# Changes to a minibinder against a thermonuclease family protein

The target was a thermonuclease family protein from Bacillaceae.

Target sequence: MLDLYNYKSTILKVVDGDTFKIKLDLGFRFSHQTELRLLRIDTPEVKKYPGRYKYDEEIAIGKQISDWVRTRIEGREVELQTQLDENDKYGRVLAEVFYEQENGKWVNLNQEMLDLGFDKQIIQEKLESSTTIEIPA

Starting binder: MSPRERARREFARVLRAYERAHREFAREYYRMEREGASDEELSRLVLSFMRVEHVYRRRLRELLRRMQ

The predicted pose of the binder on its target:
């Protein structure tokens, strides 16, 4: 069955937990290198840009989340479900990212990260309440 | 001509149009690249074509159902 929004892509670089450099395969022997932003999740920043973070510990956690993502998808072929009706002024691909785990099961990365609590707001709330935060391996 | 046969002919016509559109898109992409378009400008062209591509894919899926 034709899937109107699925594209194959290679993850060239994990920039941070929710932003990747990719090679997007458009079929007909055409590909384009661009930037991808994950839909639905906003991970903690990995750099201390003024006004973009609340806690110093948030930055260290953002780096751990980025490493977690990198070990799973960097250098690998993934499948993207792109969102047609969003206008990204910068020309970035907005997508759900699906990758294959070692057991052959395809997993939605966006949802997996949400389920693990990798959202910036959740992390900030946990830091405010002094809750221990552990990023799985 | 039966409805299924009409759908098969239309499917072939739409598929050829889709292939032509992709070729025209690629030509424009490479022309813009040659003329010094930024990565951002090229990416916007790609995203714009993806919307056109989805229109073709929807029509082809509709016709596929009619061919059954």
């Amino acid at each position: 069955m034709l899937d109107l929004y699925n594209y194959k892509s290679t993850i060239l670089k994990v920039v941070d937990g929710d932003t990747f450099k990719i090679k997007l395969d458009l079929g007909f022997r055409f590909s384009h290198q661009t930037e991808l932003r994950l839909l639905r999740i906003d991970t903690p920043e990995v750099k201390k840009y003024p006004g973009r973070y609340k806690y110093d510990e948030e930055i260290a956690i953002g780096k751990q989340i980025s490493d977690w993502v990198r070990t799973r998808i960097e250098g690998r072929e993934v499948e993207l479900q792109t969102q047609l009706d969003e206008n990204d002024k910068y020309g970035r691909v907005l997508a759900e990212v699906f990758y294959e785990q070692e057991n052959g099961k395809w997993v939605n990365l966006n949802q997996e990260m949400l389920d693990l609590g990798f959202d910036k707001q959740i992390i900030q709330e946990k830091l405010e309440s002094s809750t221990t935060i552990e990023i799985p391996a | 001509m039966s409805p299924r046969e009409r759908a098969r002919r239309e499917f072939a016509r739409v598929l050829r149009a889709y292939e032509r559109a992709h070729r025209e898109f690629a030509r424009e992409y490479y022309r813009m690249e040659r003329e010094g378009a930024s990565d951002e400008e090229l990416s916007r062209l790609v995203l714009s074509f993806m919307r056109v591509e989805h229109v073709y894919r929807r029509r082809l899926r509709e016709l596929l159902r009619r061919m059954q």

All structures and effects on binding described here were computed, and none was tested experimentally.

## 1. Mutant H54A

The H54A variant was predicted to bind the target much better than the starting design. On the binder's second helix, His54 had lain against target Tyr5, Tyr7 and Leu84 and hydrogen-bonded to Tyr7. Alanine kept only the Tyr5 contact. A gain despite fewer contacts suggested that the imidazole ring crowded this site or was costly to bury. The mutant became the running best.

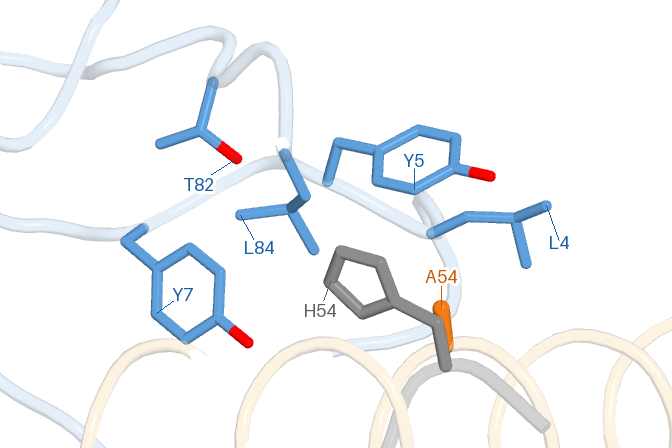
H54A beside target Tyr5, Tyr7 and Leu84, with the old side chain in gray, the new one in orange and target residues in blue. Each close-up shows one of several predicted models, with close polar atoms joined by dashes; only those that persist from model to model count as bonds in the text.

## 2. Mutant R44Q

The predicted effect of R44Q was stronger binding. Arg44, on the second helix, had hydrogen-bonded to the backbone of target Lys89. Glutamine bonded to the Asp88 backbone and rested against Gly91 in the same loop, while binder Arg51 picked up a hydrogen bond to target Asn87. The shorter, neutral side chain may have fitted the loop more closely in this background. The change was kept.

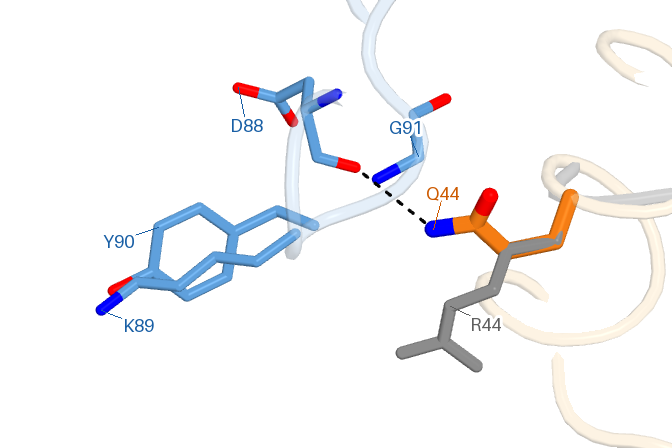
R44Q beside the target loop from Asp88 to Gly91.

## 3. Mutant E53Q

When E53Q was tried, modeled binding rose. Glu53, on the second helix, had touched and hydrogen-bonded to target Tyr7. Glutamine retained that bond and added one to the backbone of target Leu26. An amide can donate a hydrogen bond to a backbone carbonyl where a carboxylate cannot, which may explain the gain. Binder His22 also gained a bond to the target Gly27 backbone, and Arg51 lost its bond to Asn87. The mutant became the running best.

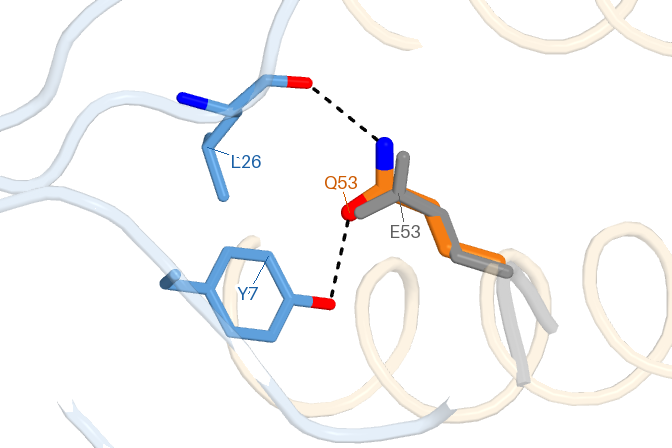
E53Q with target Tyr7 and Leu26.

## 4. Mutant F25Q and Q44A

Under F25Q and Q44A, predicted binding was much worse. Phe25, on the first helix, had covered target Leu26 and Phe30, whereas glutamine only grazed Phe30. Ala44 gave up the hydrogen bonds Gln44 had made to the backbone of target Asp88 and Lys89, along with its Gly91 contact. Because a hydrophobic contact and a polar one were weakened together, the loss could not be assigned to either. Both changes were dropped.

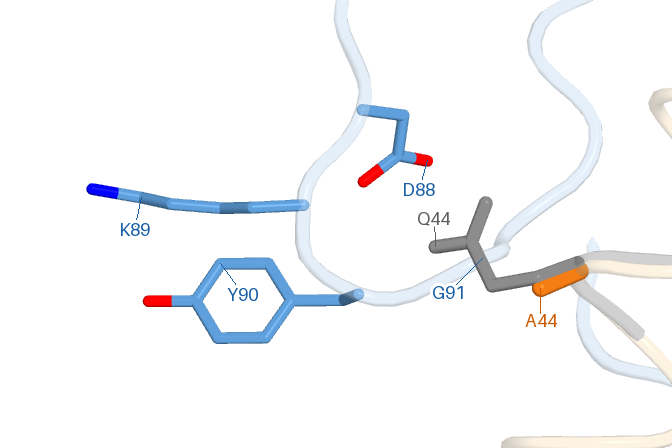
Q44A beside target Asp88, Lys89, Tyr90 and Gly91.

## 5. Mutant Q53H

The Q53H variant was predicted to bind far more weakly. Binder Gln53 had bridged target Tyr7 and the Leu26 backbone with hydrogen bonds, but histidine scarcely reached either. Binder His22 and Arg57 also lost their bonds to the backbone of target Leu26 and Leu4, respectively. The rigid ring probably could not reproduce the geometry of the flexible amide. Gln53 was retained.

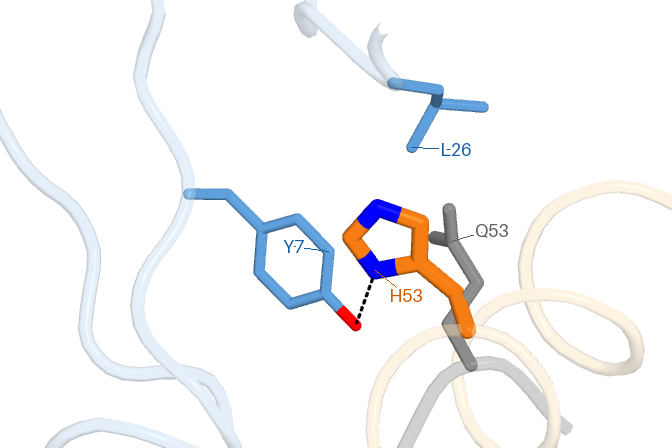
Q53H with target Tyr7 and Leu26.

## 6. Mutant R58I

The expected effect of R58I was weaker binding. Arg58, on the second helix, had leaned on Leu4 near the target's N-terminus, and isoleucine made no lasting contact. Although more hydrophobic, the branched side chain apparently lacked the reach of arginine's long aliphatic stem. The change was not kept.

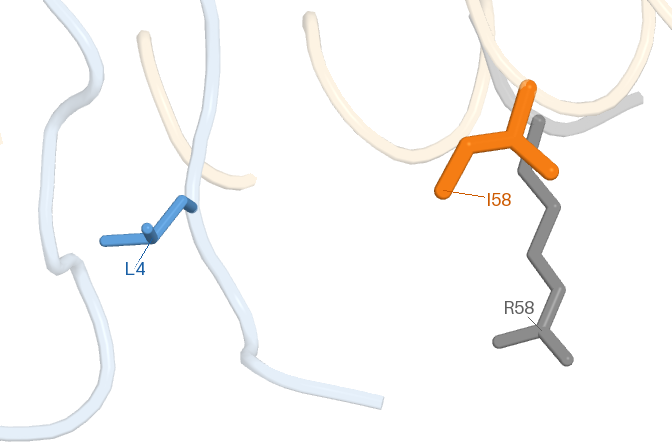
R58I with target Leu4.

## 7. Mutant L47S

With L47S, modeled binding dropped sharply. Leu47, on the second helix, had sat against target Gly91. Serine hardly touched it, and binder Gln44 lost its Gly91 contact as well. Glycine has no side chain, so a bulky nonpolar partner can lie close to its backbone, and the small, polar serine probably left a gap. Leu47 was retained.

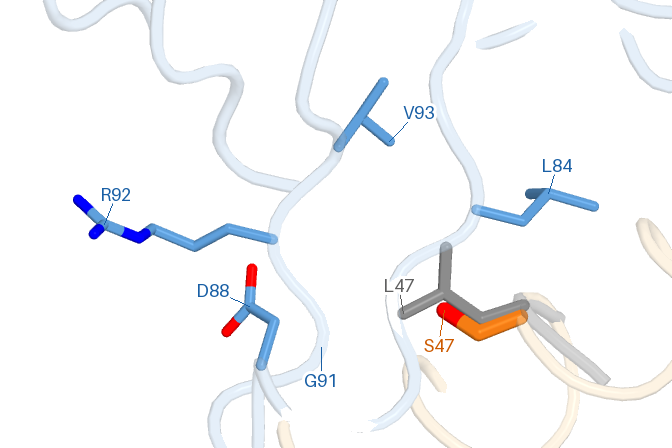
L47S with target Gly91 and nearby Leu84, Asp88 and Val93.

## 8. Mutant L47A and R57I

Under L47A and R57I, binding was predicted to be much worse. Ala47 lost the contact with target Gly91 and only brushed Asn87. Arg57, further along the second helix, had hydrogen-bonded to the backbone of target Leu4 and Asn6 while lying against Leu4 and Tyr7. Isoleucine, which has no side-chain donor, touched only Tyr5. Binder Arg51 also lost its bond to the target Leu84 backbone. The result resembled that of L47S, but the share of each change was unresolved. Neither was kept.

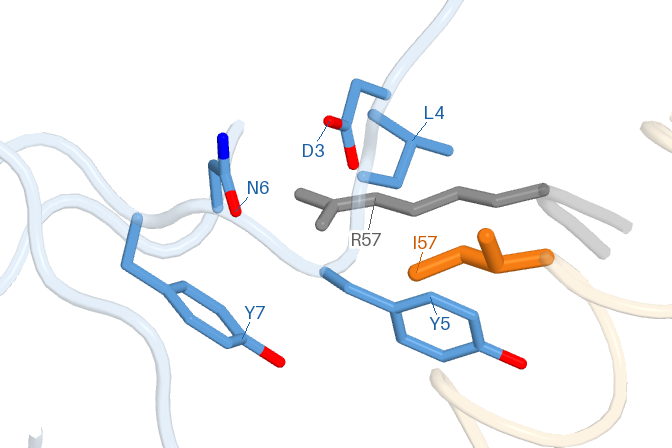
R57I beside target residues Asp3 to Tyr7.

## 9. Mutant Y29D

The Y29D variant bound the target much worse in the model. Tyr29, on the first helix, had rested on target Phe30 and His32 and hydrogen-bonded to His32. Aspartate still formed a bond to His32 but lost the ring contacts. Binder Tyr30 also lost contact with target Phe30, Val46 lost contact with Leu26, and Ser43 lost its bond to His32. The hydrogen bond alone therefore seemed insufficient without the aromatic surface. Tyr29 was retained.

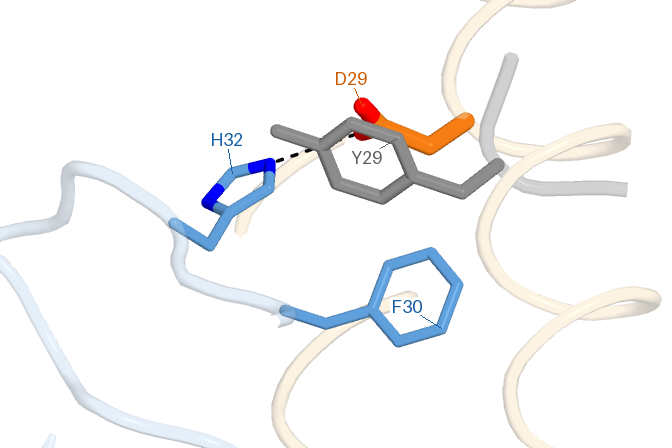
Y29D with target Phe30 and His32.

## 10. Mutant R57V

The predicted effect of R57V was that binding weakened. Valine made no persistent contact with the target, giving up arginine's bonds to the Leu4 and Asn6 backbone and its packing against Leu4 and Tyr7. Binder Gln53 gained packing against target Tyr7, evidently without compensating. This single change suggested that the site favored a long hydrogen-bond donor. Arg57 was retained.

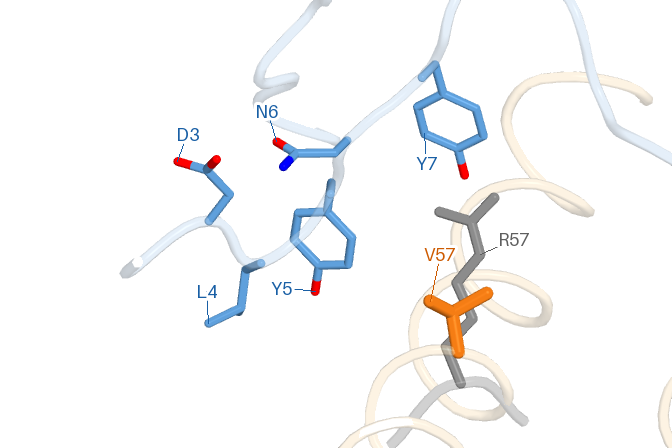
R57V beside target residues Asp3 to Tyr7.

## 11. Mutant V46R

When V46R was tried, computed binding fell steeply. Val46, on the second helix, had fitted against target Leu26 and His32. The mutant could not be placed reliably on the target, so its contacts were unknown. A long, charged side chain plausibly could not be accommodated in a space suited to valine. The change was discarded.

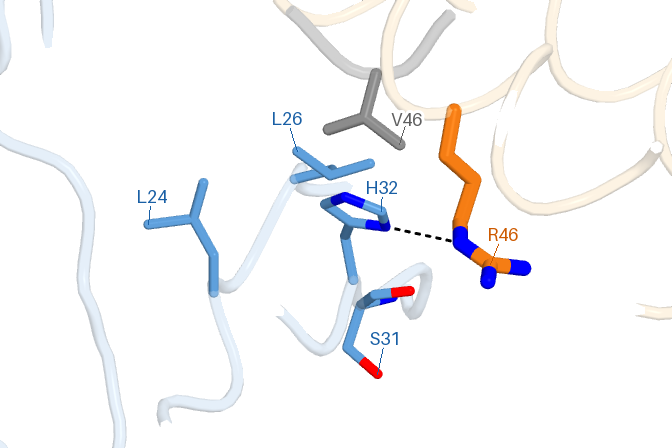
V46R near target Leu24, Leu26, Ser31 and His32.

## 12. Mutant F25A

Under F25A, predicted binding was worse. Alanine lost the phenyl ring's contact with target Leu26 and made only marginal contact with Phe30. Binder Phe49 gained a contact with Phe30, as it had with F25Q and Q44A, but Tyr18 lost its contact with target Phe28. The ring at position 25 thus appeared to contribute in its own right, although the decline was smaller than in that double mutant. Phe25 was retained.

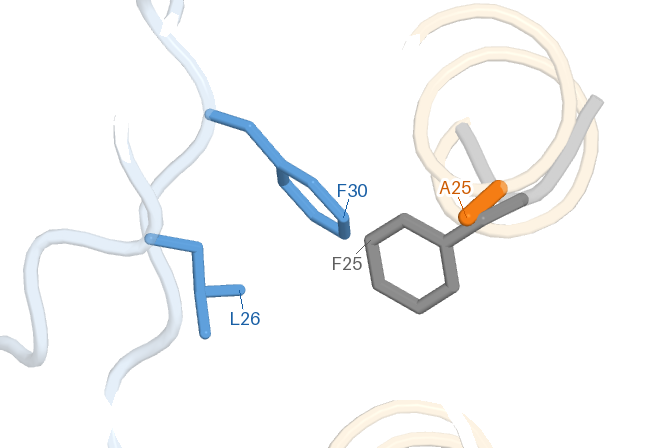
F25A with target Leu26 and Phe30.

## 13. Mutant H22V and Q44R

The variant carrying H22V and Q44R was predicted to bind better. His22, on the first helix, had hydrogen-bonded to the backbone of target Leu26 and Gly27 and touched Phe28 and Phe30. Valine gave up the bonds but kept both aromatic contacts, while binder Phe25 lost its contact with Leu26. The restored Arg44 bonded to the target Lys89 backbone, without glutamine's contacts to Asp88 and Gly91.

A nonpolar residue may have suited the two target phenylalanines, particularly since arginine had earlier fared worse than glutamine at position 44. However, H22V was not tested alone, so the credit remained with the pair. Both changes entered the running best.

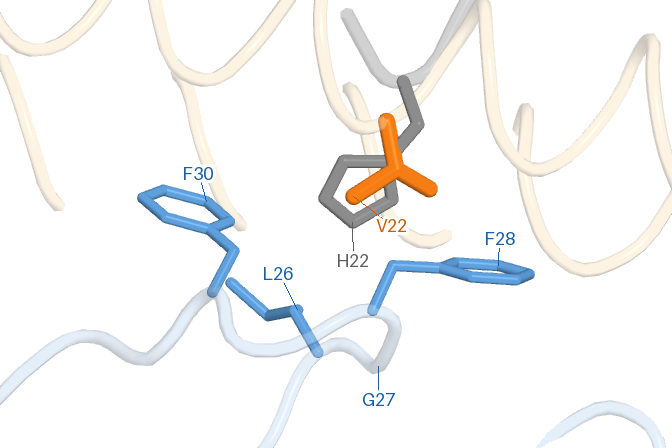
H22V with target Leu26, Gly27, Phe28 and Phe30.

## 14. Mutant R51K and L64F

The expected effect of R51K and L64F was that binding became neither appreciably stronger nor weaker. On the second helix, Lys51 preserved arginine's packing against target Leu84 but not the bond to its backbone. Leu64 had only skimmed target Leu2, and phenylalanine lay against Met1. The changes may have been individually minor or may have offset each other. The running best was unchanged.

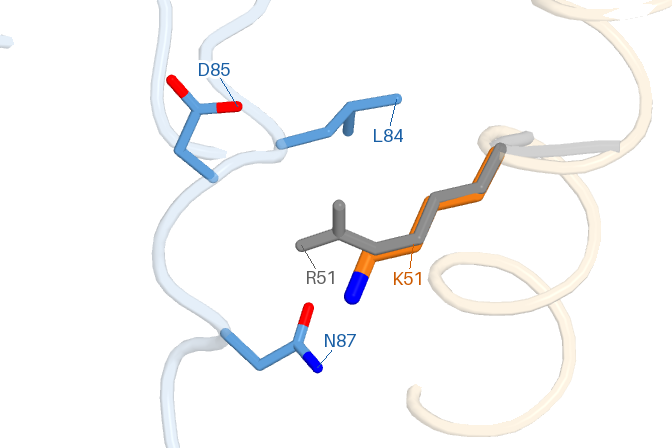
R51K with target Leu84, Asp85 and Asn87.

## 15. Mutant A54H

With A54H, modeled binding dropped. Binder Ala54 had touched only target Tyr5, whereas the restored histidine contacted Leu4, Tyr5, Tyr7 and Leu84 and bonded to the Leu4 backbone. However, binder Arg57 lost both its bond and its packing with target Leu4, and Arg61 lost contact with Leu2. Histidine seemed to gain contacts at its neighbors' expense, in keeping with the preference for alanine in the first mutant. Ala54 was retained.

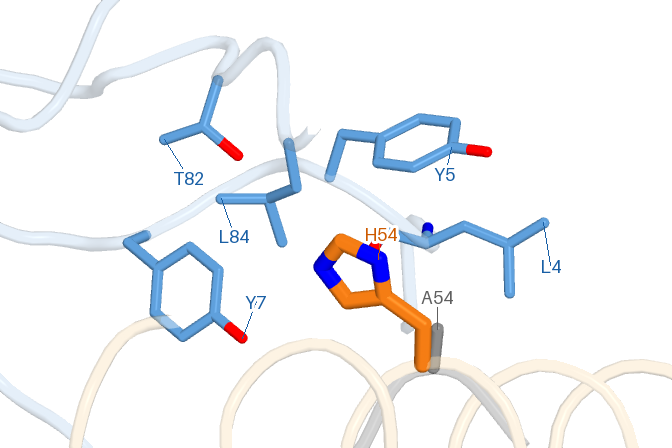
A54H with target Leu4, Tyr5, Tyr7 and Leu84.

## 16. Mutant L42K and R44E

Under L42K and R44E, predicted binding was far worse. Leu42, on the second helix, had made slight contact with target His32, and lysine made no stable contact. Glu44 lost arginine's bond to the target Lys89 backbone and barely reached that residue. A carboxylate's inability to donate that bond offered one explanation, but an effect of Lys42 on the binder's own packing could not be excluded. Neither change was kept.

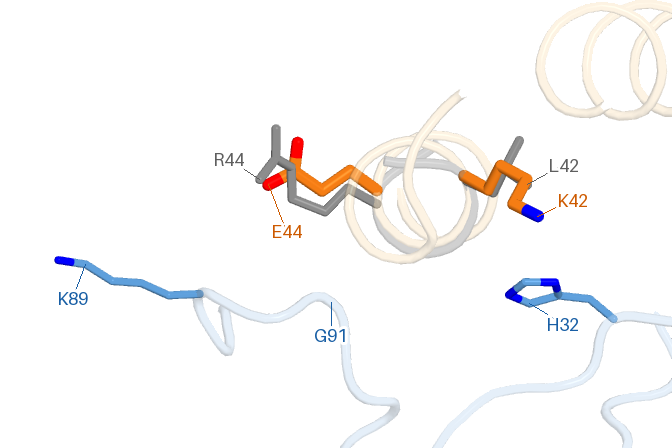
R44E and L42K with target His32, Lys89 and Gly91.

## Final design and preferences of the target

The best design overall was mutant 13, which differed from the start by H22V, E53Q and H54A, position 44 having returned to arginine. It was predicted to bind much better than the starting design, and its interface was modeled with confidence.

Final binder: MSPRERARREFARVLRAYERAVREFAREYYRMEREGASDEELSRLVLSFMRVQAVYRRRLRELLRRMQ

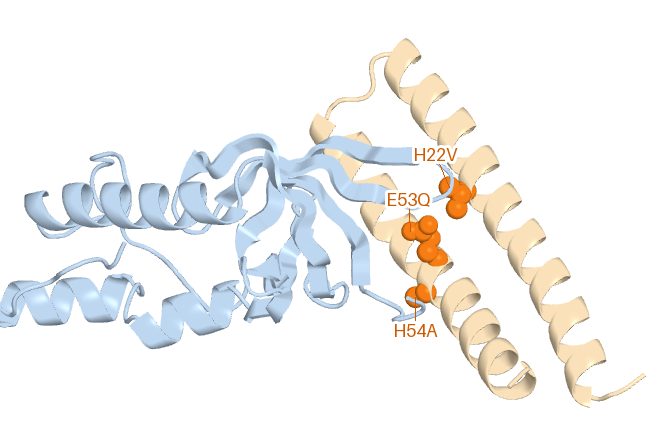
The final complex, with the target in pale blue, the binder in pale orange and side chains that differ from the start as orange spheres.

The predictions favored nonpolar cover for target Leu26, Phe28, Phe30 and His32, supplied by aromatic rings at binder positions 25 and 29 and a compact valine at 46. Valine at 22 suited this surface too, though it was tested only alongside Q44R. Leucine was favored at 47, against target Gly91. Binder Met50, which touched target Tyr7, Leu24, Leu26, Thr82 and Leu84, and Ser43, which bonded to His32 and Thr34, also formed part of the interface but were never varied.

Around these contacts, the predictions favored flexible side chains able to donate hydrogen bonds to the target backbone: glutamine at 53 for Leu26, arginine at 57 for the N-terminal segment, and arginine or glutamine at 44 for the Lys89 loop. Arginine was also preferred at 58, where it reached target Leu4, while position 54 did best with a small alanine.

The predictions argued against histidine at 53 or 54, arginine at 46, aspartate at 29, shrinking 25 or 47, and short branched residues at 57 or 58. Alanine and glutamate at 44 were also suspect, although each was seen only in a double mutant.